A tyrosine on a helical face, with hydrophobic residues nearby and a group of aspartates farther along, marks the binding site on this target, an anti-sigma factor antagonist from Herbaspirillum (possibly a single domain of it). The binder is a 64-residue, three-helix miniprotein. All structures and effects described here are computed, and none has been checked by experiment.

Target sequence: MKLETSQNDGVMIVRASGRLDANGAGEFVVQLREQCDGTAKKLILDFSGLTELGSAGLRVLYLLSKKTKGARDCLLVAGMRPCVRDVFDDTGFVALYKVVDTVEECLHASHA

Starting binder: GRRRSLRIYRDMYRRSDPGEREDIRELLEEAARMHDYRRRQGVKPSRRERETFRAIRQAYEEFQ

Predicted complex (target, then binder):
């Protein structure tokens, strides 16, 4: 599991690569805490490099949604592969995160 | 579908301690409330959304 983060104008982009399984979920939390200062008003999760989303990863995403204060439009997930998207849809996580096709869509919507 | 959704929630719950289990129950309740809200706003649920909602309700009841 690797995280790459960037932040600009209150928007934080987190690109996750690998698997959000039992081990990967722990690495995600640790790396996010090291790289995020908690001041962002909008969070975009770029999951284009994510190959698996398990129950441990879903729990972390739930906790993250509670920690990120804001409406659903402030929490976005972009670029999910079909296998990951199926898990997201089947667990009702679309109630917590706005799903978009690409990070670029999030950035355009943010500036509109 | 519904069977996969239940399997995922059961796995999450089984692997969790009491505090994490409370978080899972909150998640299921919030998802159910959002489904009800959307329906009251006139949004027609897809077949997949209806199946997911049934799984959420079943899991919530099971985890009480």
């Amino acid at each position: 599991m690797k995280l790459e983060t960037s932040q600009n104008d209150g928007v934080m982009i987190v690109r996750a690569s690998g698997r959000l399984d039992a081990n990967g979920a722990g690495e995600f939390v640790v790396q996010l805490r090291e790289q995020c200062d908690g001041t962002a008003k909008k969070l975009i999760l770029d999951f284009s490099g994510l190959t698996e989303l398990g129950s441990a990863g879903l729990r972390v995403l739930y906790l993250l949604s509670k920690k990120t204060k804001g409406a659903r439009d402030c929490l976005l997930v972009a670029g999910m592969r079909p296998c990951v998207r199926d898990v997201f849809d089947d667990t009702g996580f679309v109630a917590l995160y706005k799903v978009v096709d690409t990070v670029e869509e999030c950035l355009h919507a943010s500036h509109a | 579908g519904r069977r996969r959704s239940l399997r995922i929630y059961r796995d999450m719950y089984r692997r969790s301690d009491p505090g994490e289990r409370e978080d899972i129950r909150e998640l299921l309740e919030e998802a159910a409330r959002m489904h009800d809200y959307r329906r009251r706003q006139g949004v027609k649920p897809s077949r997949r959304e209806r199946e997911t909602f049934r799984a959420i309700r079943q899991a919530y009841e099971e985890f009480q």

Initially, binder helix 1 lies against target Ser55, Leu58, Arg59, Asp90 and Thr91. Helix 2 reaches Arg59, Tyr62, Leu63, Phe93 and Ala95, and helix 3 faces Asp86, Asp89 and Asp90. Each step makes substitutions in the template, meaning the best binder so far, and is compared with it.

The first step is Y9Q/E20Q. Binder Tyr9 rests on target Thr91 and hydrogen-bonds to its backbone, while binder Glu20 forms a salt bridge with target Arg59. Predicted affinity falls, and the variant cannot be placed reliably. Losing either the ring or the charge could be responsible, and the starting design remains the template.

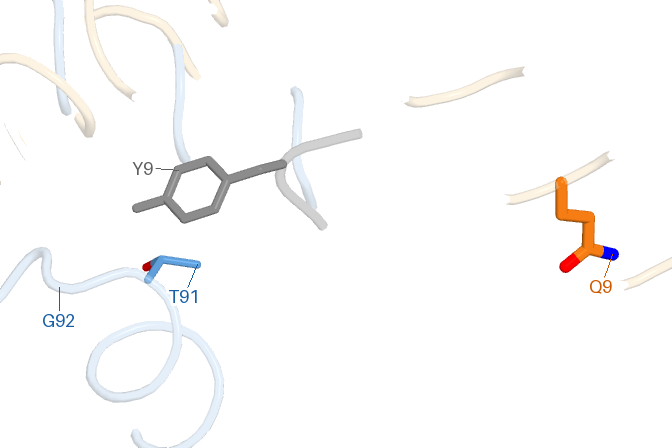
Y9Q, laid onto the earlier pose near target Thr91 and Gly92, with the old side chain gray, the new one orange and target residues blue. Throughout, dashed lines are the polar contacts of just the one model drawn; the text follows the consensus of the predictions, so the two can differ.

Y9W replaces the same tyrosine, and its hydroxyl, with a larger aromatic group. The modelled interface is essentially unchanged, so the template stays. Trp9 still lies against target Thr91, although the hydrogen bond there disappears, as does one from binder Arg48 to the backbone of target Asp86. Aromatic packing appears to matter more at this position than the hydroxyl.

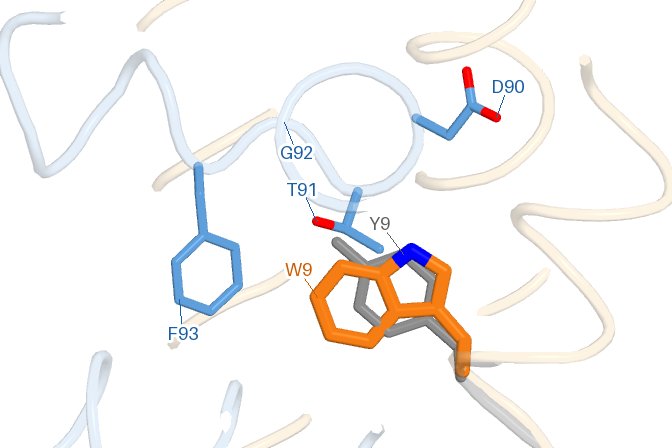
Y9W with target Asp90, Thr91, Gly92 and Phe93.

S5E alters a binder serine that hydrogen-bonds to the backbone of target Asp90. The modelled interface deteriorates, and the substitution is dropped. No dependable pose emerges. Glutamate is probably too long to reproduce this close contact, and it brings negative charge to an already acidic patch.

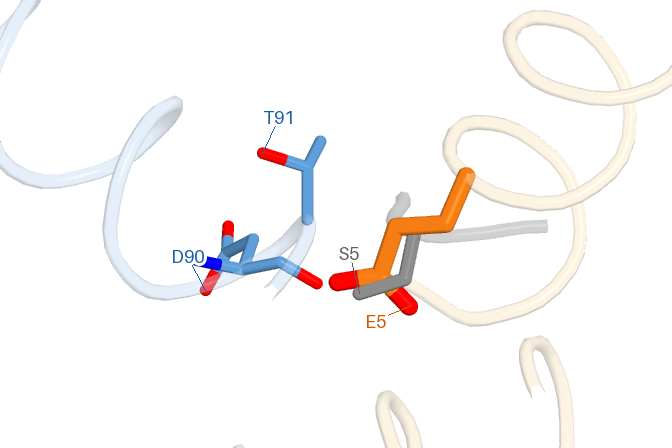
S5E beside target Asp90 and Thr91.

E26D shortens a helix 2 side chain that only grazes target Tyr62. Predicted affinity holds steady, and the template is retained. Asp26 is equally peripheral, which suggests that the length of this acidic residue matters little.

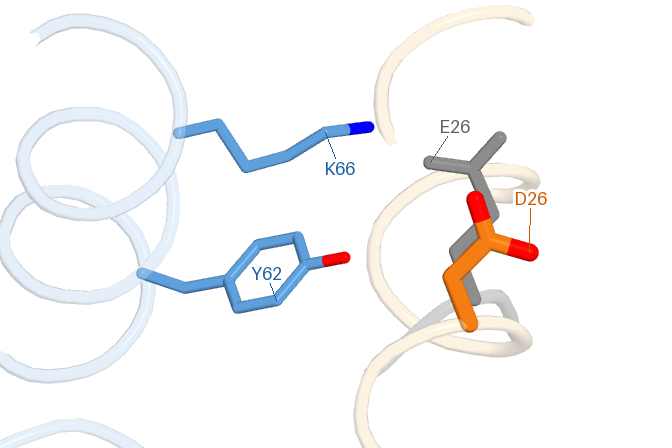
E26D with target Tyr62 and Lys66.

In D23W, tryptophan replaces a binder aspartate lying against target Tyr62 and Leu63. The change has no appreciable effect on predicted affinity and is not adopted. Trp23 contacts target Leu58, Arg59 and Tyr62, while binder Glu20 stops leaning on Arg59. The large ring seems to exchange one set of contacts for another without net gain.

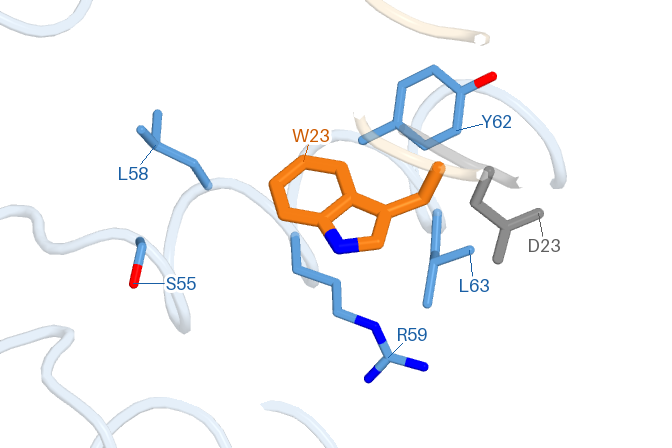
D23W among target Ser55, Leu58, Arg59, Tyr62 and Leu63.

I8L moves the branch point of a binder side chain that sits against target Thr91. The modelled interface is comparable to that of the template, which stays. Leu8 preserves the contact, though binder Arg48 again loses its hydrogen bond to the target Asp86 backbone. Either aliphatic shape apparently covers the threonine adequately.

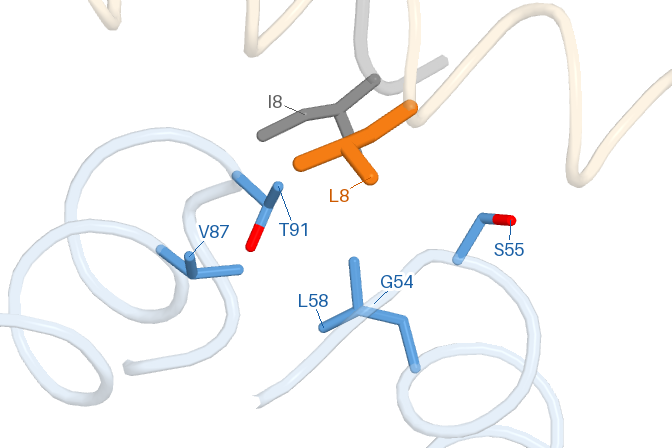
I8L near target Ser55, Leu58, Val87 and Thr91.

R4Y/E20Q changes binder Arg4, which is in slight contact with target Asp86, Val87 and Asp90, and removes the charge that pairs binder Glu20 with target Arg59. Predicted affinity falls, and neither substitution is kept. The binder's position becomes uncertain. Each substitution removes a charge complementary to the nearby target surface, but their effects cannot be separated.

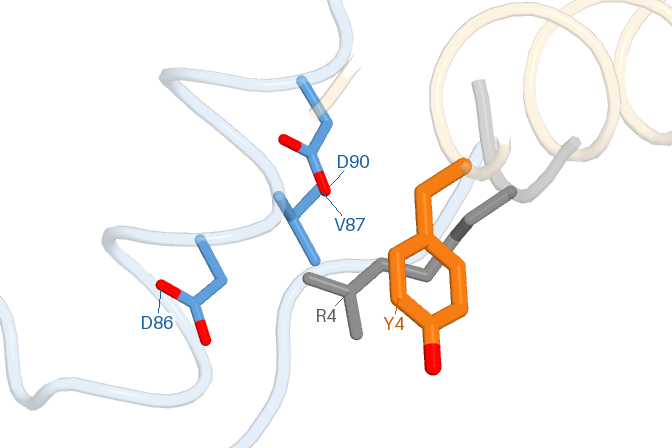
R4Y facing target Asp86, Val87 and Asp90.

Y9R puts a flexible cation in place of the binder tyrosine that covers target Thr91. Here the modelled interface deteriorates, leaving the template as it is. No reliable arrangement of the complex is found. Together with the tolerated tryptophan and the less favorable glutamine-containing variant, this suggests a preference for an aromatic ring at position 9.

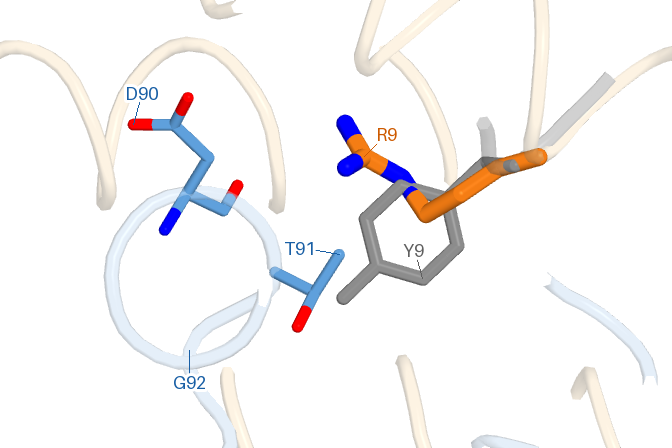
Y9R, laid onto the earlier pose, with target Asp90, Thr91 and Gly92.

R4M, made alone, replaces the binder arginine that skirts target Asp86, Val87 and Asp90 with a neutral chain. Predicted affinity falls, and arginine is retained. Because the variant has no well-defined pose, the reason is tentative. Positive charge may help orient helix 1 toward the aspartates even without close contact, which would also fit the tyrosine-containing variant.

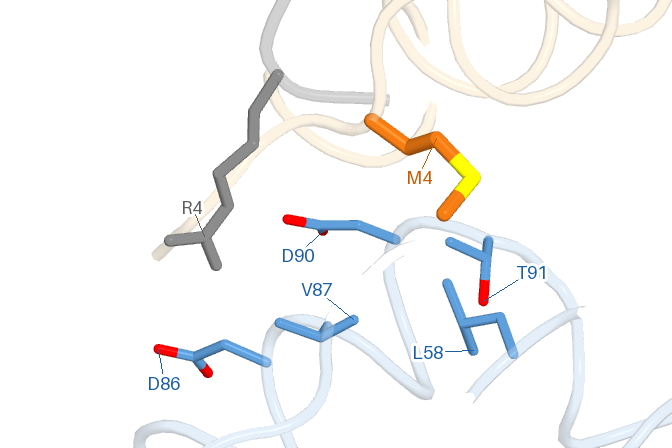
R4M near target Asp86, Val87, Asp90 and Thr91.

A31L enlarges a helix 2 alanine that makes no consistent contact with the target. The modelled interface improves greatly, and this variant becomes the template. Leu31 reaches target Leu96, while binder Asp23 loses contact with target Tyr62. The leucine probably fills space that alanine leaves empty, burying hydrophobic surface on both partners.

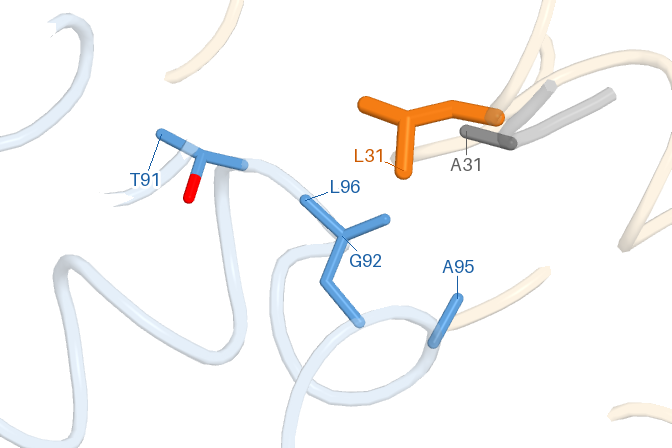
A31L with target Thr91, Gly92, Ala95 and Leu96.

The next step, M12R/E20M, alters binder Met12, which lies against target Ser55 and Leu58, and Glu20, the salt-bridge partner of target Arg59. Predicted affinity falls sharply, so the A31L template stands. The variant cannot be docked with confidence. Adding a positive charge and removing a negative one near Arg59 may be electrostatically unfavorable, although neither substitution is tested alone.

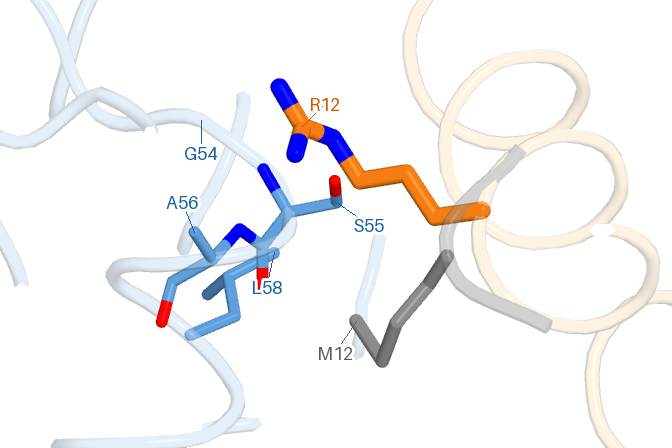
M12R, laid onto the earlier pose, beside target Gly54, Ser55, Ala56 and Leu58.

M12Q/T52V changes the same methionine, over target Ser55 and Leu58, along with binder Thr52, which in this template touches target Thr91. Predicted affinity rises, and both substitutions are carried forward. Gln12 retains contact with Ser55, Val52 rests against target Asp90, and binder Phe53 gains contact with target Gly92. Meanwhile, binder Asp11 loses its hydrogen bond to Ser55, binder Arg48 packs less against target Asp89, and binder Arg38 approaches the like-charged target Arg72. A better seating of helix 3 may outweigh these costs, but the gain belongs to the pair.

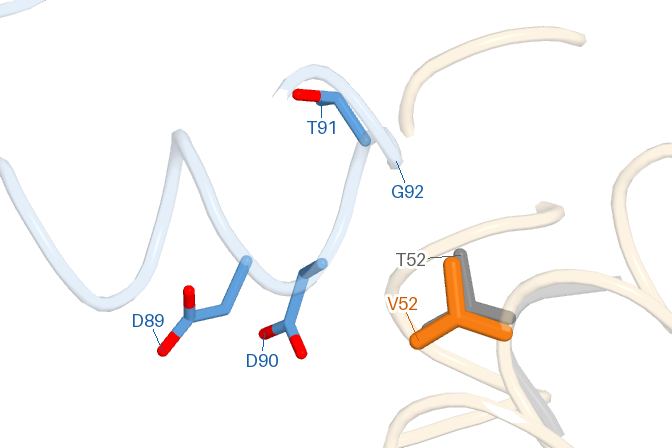
T52V with target Asp89, Asp90, Thr91 and Gly92.

H35R replaces a helix 2 histidine that only brushes target Ala95. The modelled interface deteriorates severely, and the substitution is discarded. No trustworthy pose results, and the histidine's marginal contact does not explain so large an effect.

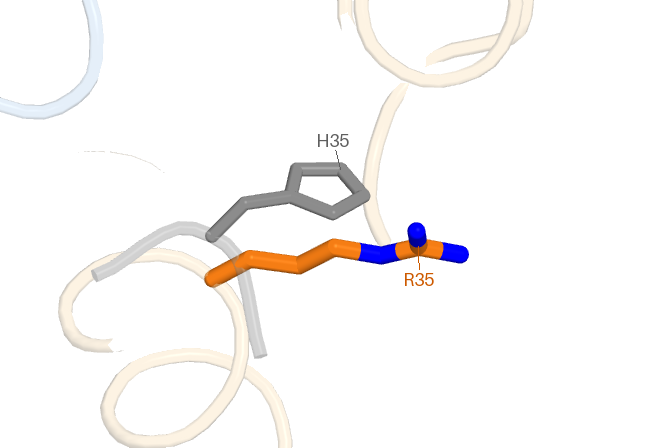
H35R, laid onto the earlier pose, with no target residue close enough to be drawn.

L27F introduces an aromatic ring where binder Leu27 nestles against target Tyr62 and Phe93. Predicted affinity falls steeply, and leucine stays. Phe27 touches the same target residues, and binder Glu30 even gains a hydrogen bond to Tyr62, so the contacts do not account for the loss. The rigid ring may fit this space less well than a branched aliphatic chain.

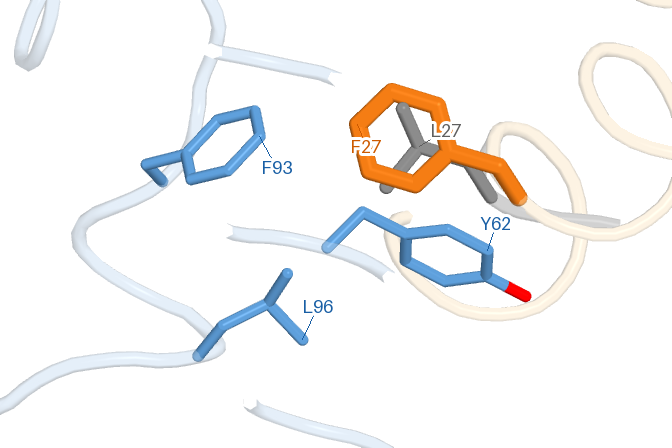
L27F against target Tyr62, Phe93 and Leu96.

E20G/F53I alters binder Glu20, by now only loosely associated with target Arg59, and binder Phe53, which covers target Gly92 and Ala95. The result is a large fall in predicted affinity, and the template is unchanged. Gly20 remains marginal, and Ile53 has no persistent target contact. Losing a flat ring over the exposed glycine backbone is a plausible cause, though glycine at position 20 may also destabilize helix 2.

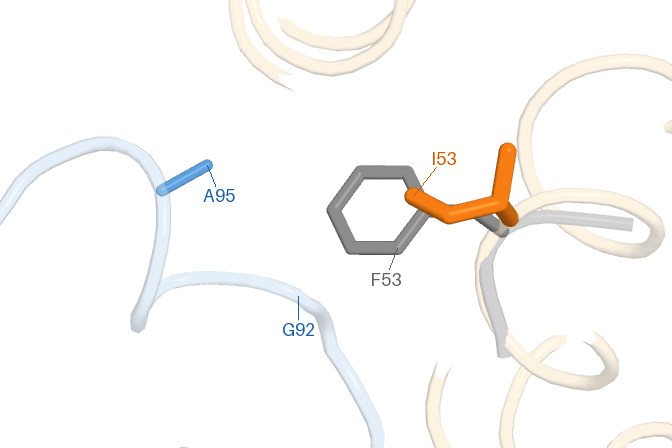
F53I near target Gly92 and Ala95.

H35F returns to the binder histidine at the edge of target Ala95, this time with a nonpolar ring. The modelled interface deteriorates markedly, so histidine is kept. Phe35 contacts target Gly92, while binder Phe53 loses that contact, suggesting competition between the rings. Since arginine is also unfavorable, position 35 may have little room for anything larger than histidine.

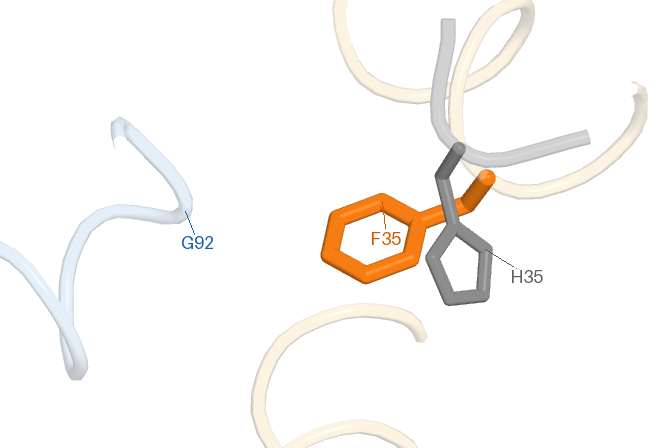
H35F next to target Gly92.

E30Y replaces a binder glutamate that makes only glancing contact with target Leu96. The modelled interface improves, and the variant becomes the template. Tyr30 lies against target Tyr62, Ser65, Lys66 and Leu96 and hydrogen-bonds to both the side chain and backbone of Ser65. Binder Arg4, Leu31 and Met34 gain contacts with target Asp90, Phe93 and Leu96, respectively. Binder Gln12 leaves target Ser55, and binder Arg38 moves away from target Arg72. Tyrosine likely suits this boundary because its ring covers hydrophobic surface while its hydroxyl finds polar partners.

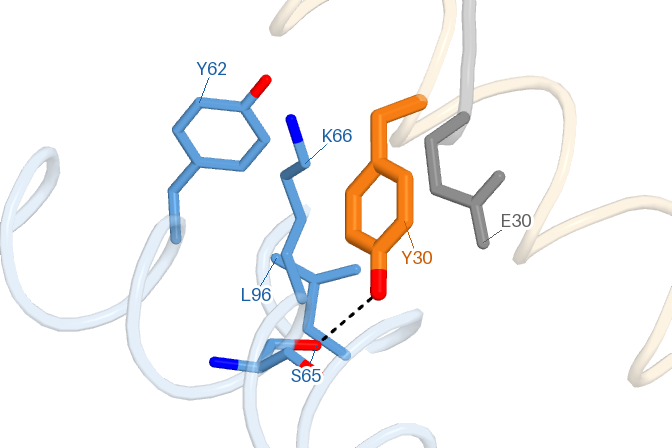
E30Y with target Tyr62, Ser65, Lys66 and Leu96.

L27F/R48V changes the binder leucine between target Tyr62 and Phe93 together with binder Arg48, which forms salt bridges with target Asp86, Asp89 and Asp90. Predicted affinity falls heavily, and the E30Y template is retained. The complex has no reliable geometry. Valine cannot form the salt bridges, but L27F alone causes a large loss in an earlier template, so the cost of R48V is unresolved.

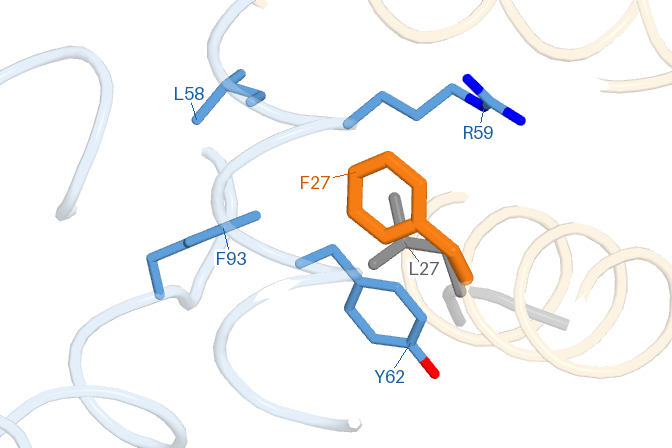
L27F near target Leu58, Arg59, Tyr62 and Phe93.

S5H/R48K alters the binder serine bonded to the target Asp90 backbone and the binder arginine that spans the aspartates. The modelled interface deteriorates substantially, and neither substitution is adopted. The binding mode is again uncertain. Histidine may be too bulky for the serine's site, and lysine, although still positive, lacks the broad guanidinium group that can engage several carboxylates. Either could explain the result.

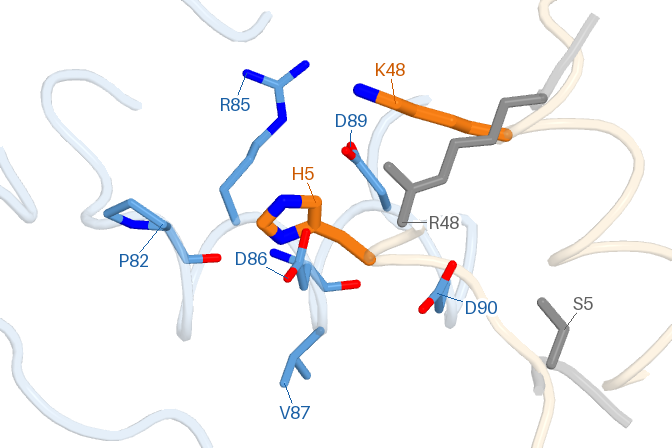
S5H/R48K, laid onto the earlier pose, with target Arg85, Asp86, Asp89 and Asp90.

The best design overall carries M12Q/E30Y/A31L/T52V. Its predicted affinity is far above that of the starting binder, and its interface is modelled with confidence.

Final binder: GRRRSLRIYRDQYRRSDPGEREDIRELLEYLARMHDYRRRQGVKPSRREREVFRAIRQAYEEFQ

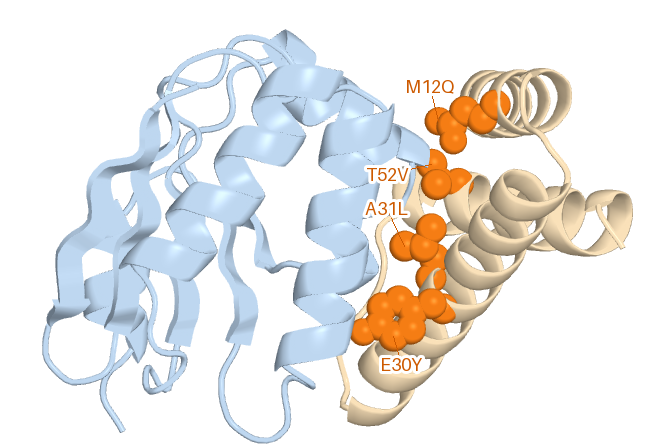
The final complex, with the target pale blue, the binder pale orange and side chains that differ from the start shown as orange spheres.

The predictions favor a binder that covers target Tyr62, Phe93, Ala95 and Leu96 with well-fitted hydrophobic side chains from helix 2. Leucine suits positions 27 and 31, Met34 extends the patch, and tyrosine at 30 adds hydrogen bonds to target Ser65. Binder Phe53 covers target Gly92 and Ala95, while target Thr91 is best met by an aromatic residue at 9 and isoleucine or leucine at 8. At the target's aspartates, the favored arrangement is arginine at 4 and 48 and a small hydrogen-bonding serine at 5, although the support for Arg48 and Phe53 comes from their contacts and from paired substitutions. Gln12 and Val52 are likewise supported only together.

The predictions disfavor phenylalanine at 27, arginine or phenylalanine at 35, glutamate at 5, methionine at 4 and arginine at 9. Every variant lacking Glu20 also fares worse, but always with another substitution present, and in the final model it is binder Asp23 that pairs with target Arg59. Keeping acidic residues near that arginine is therefore a reasonable precaution. Added bulk is favored where it reaches uncovered target surface, as at 30 and 31, and not where it merely replaces existing contacts.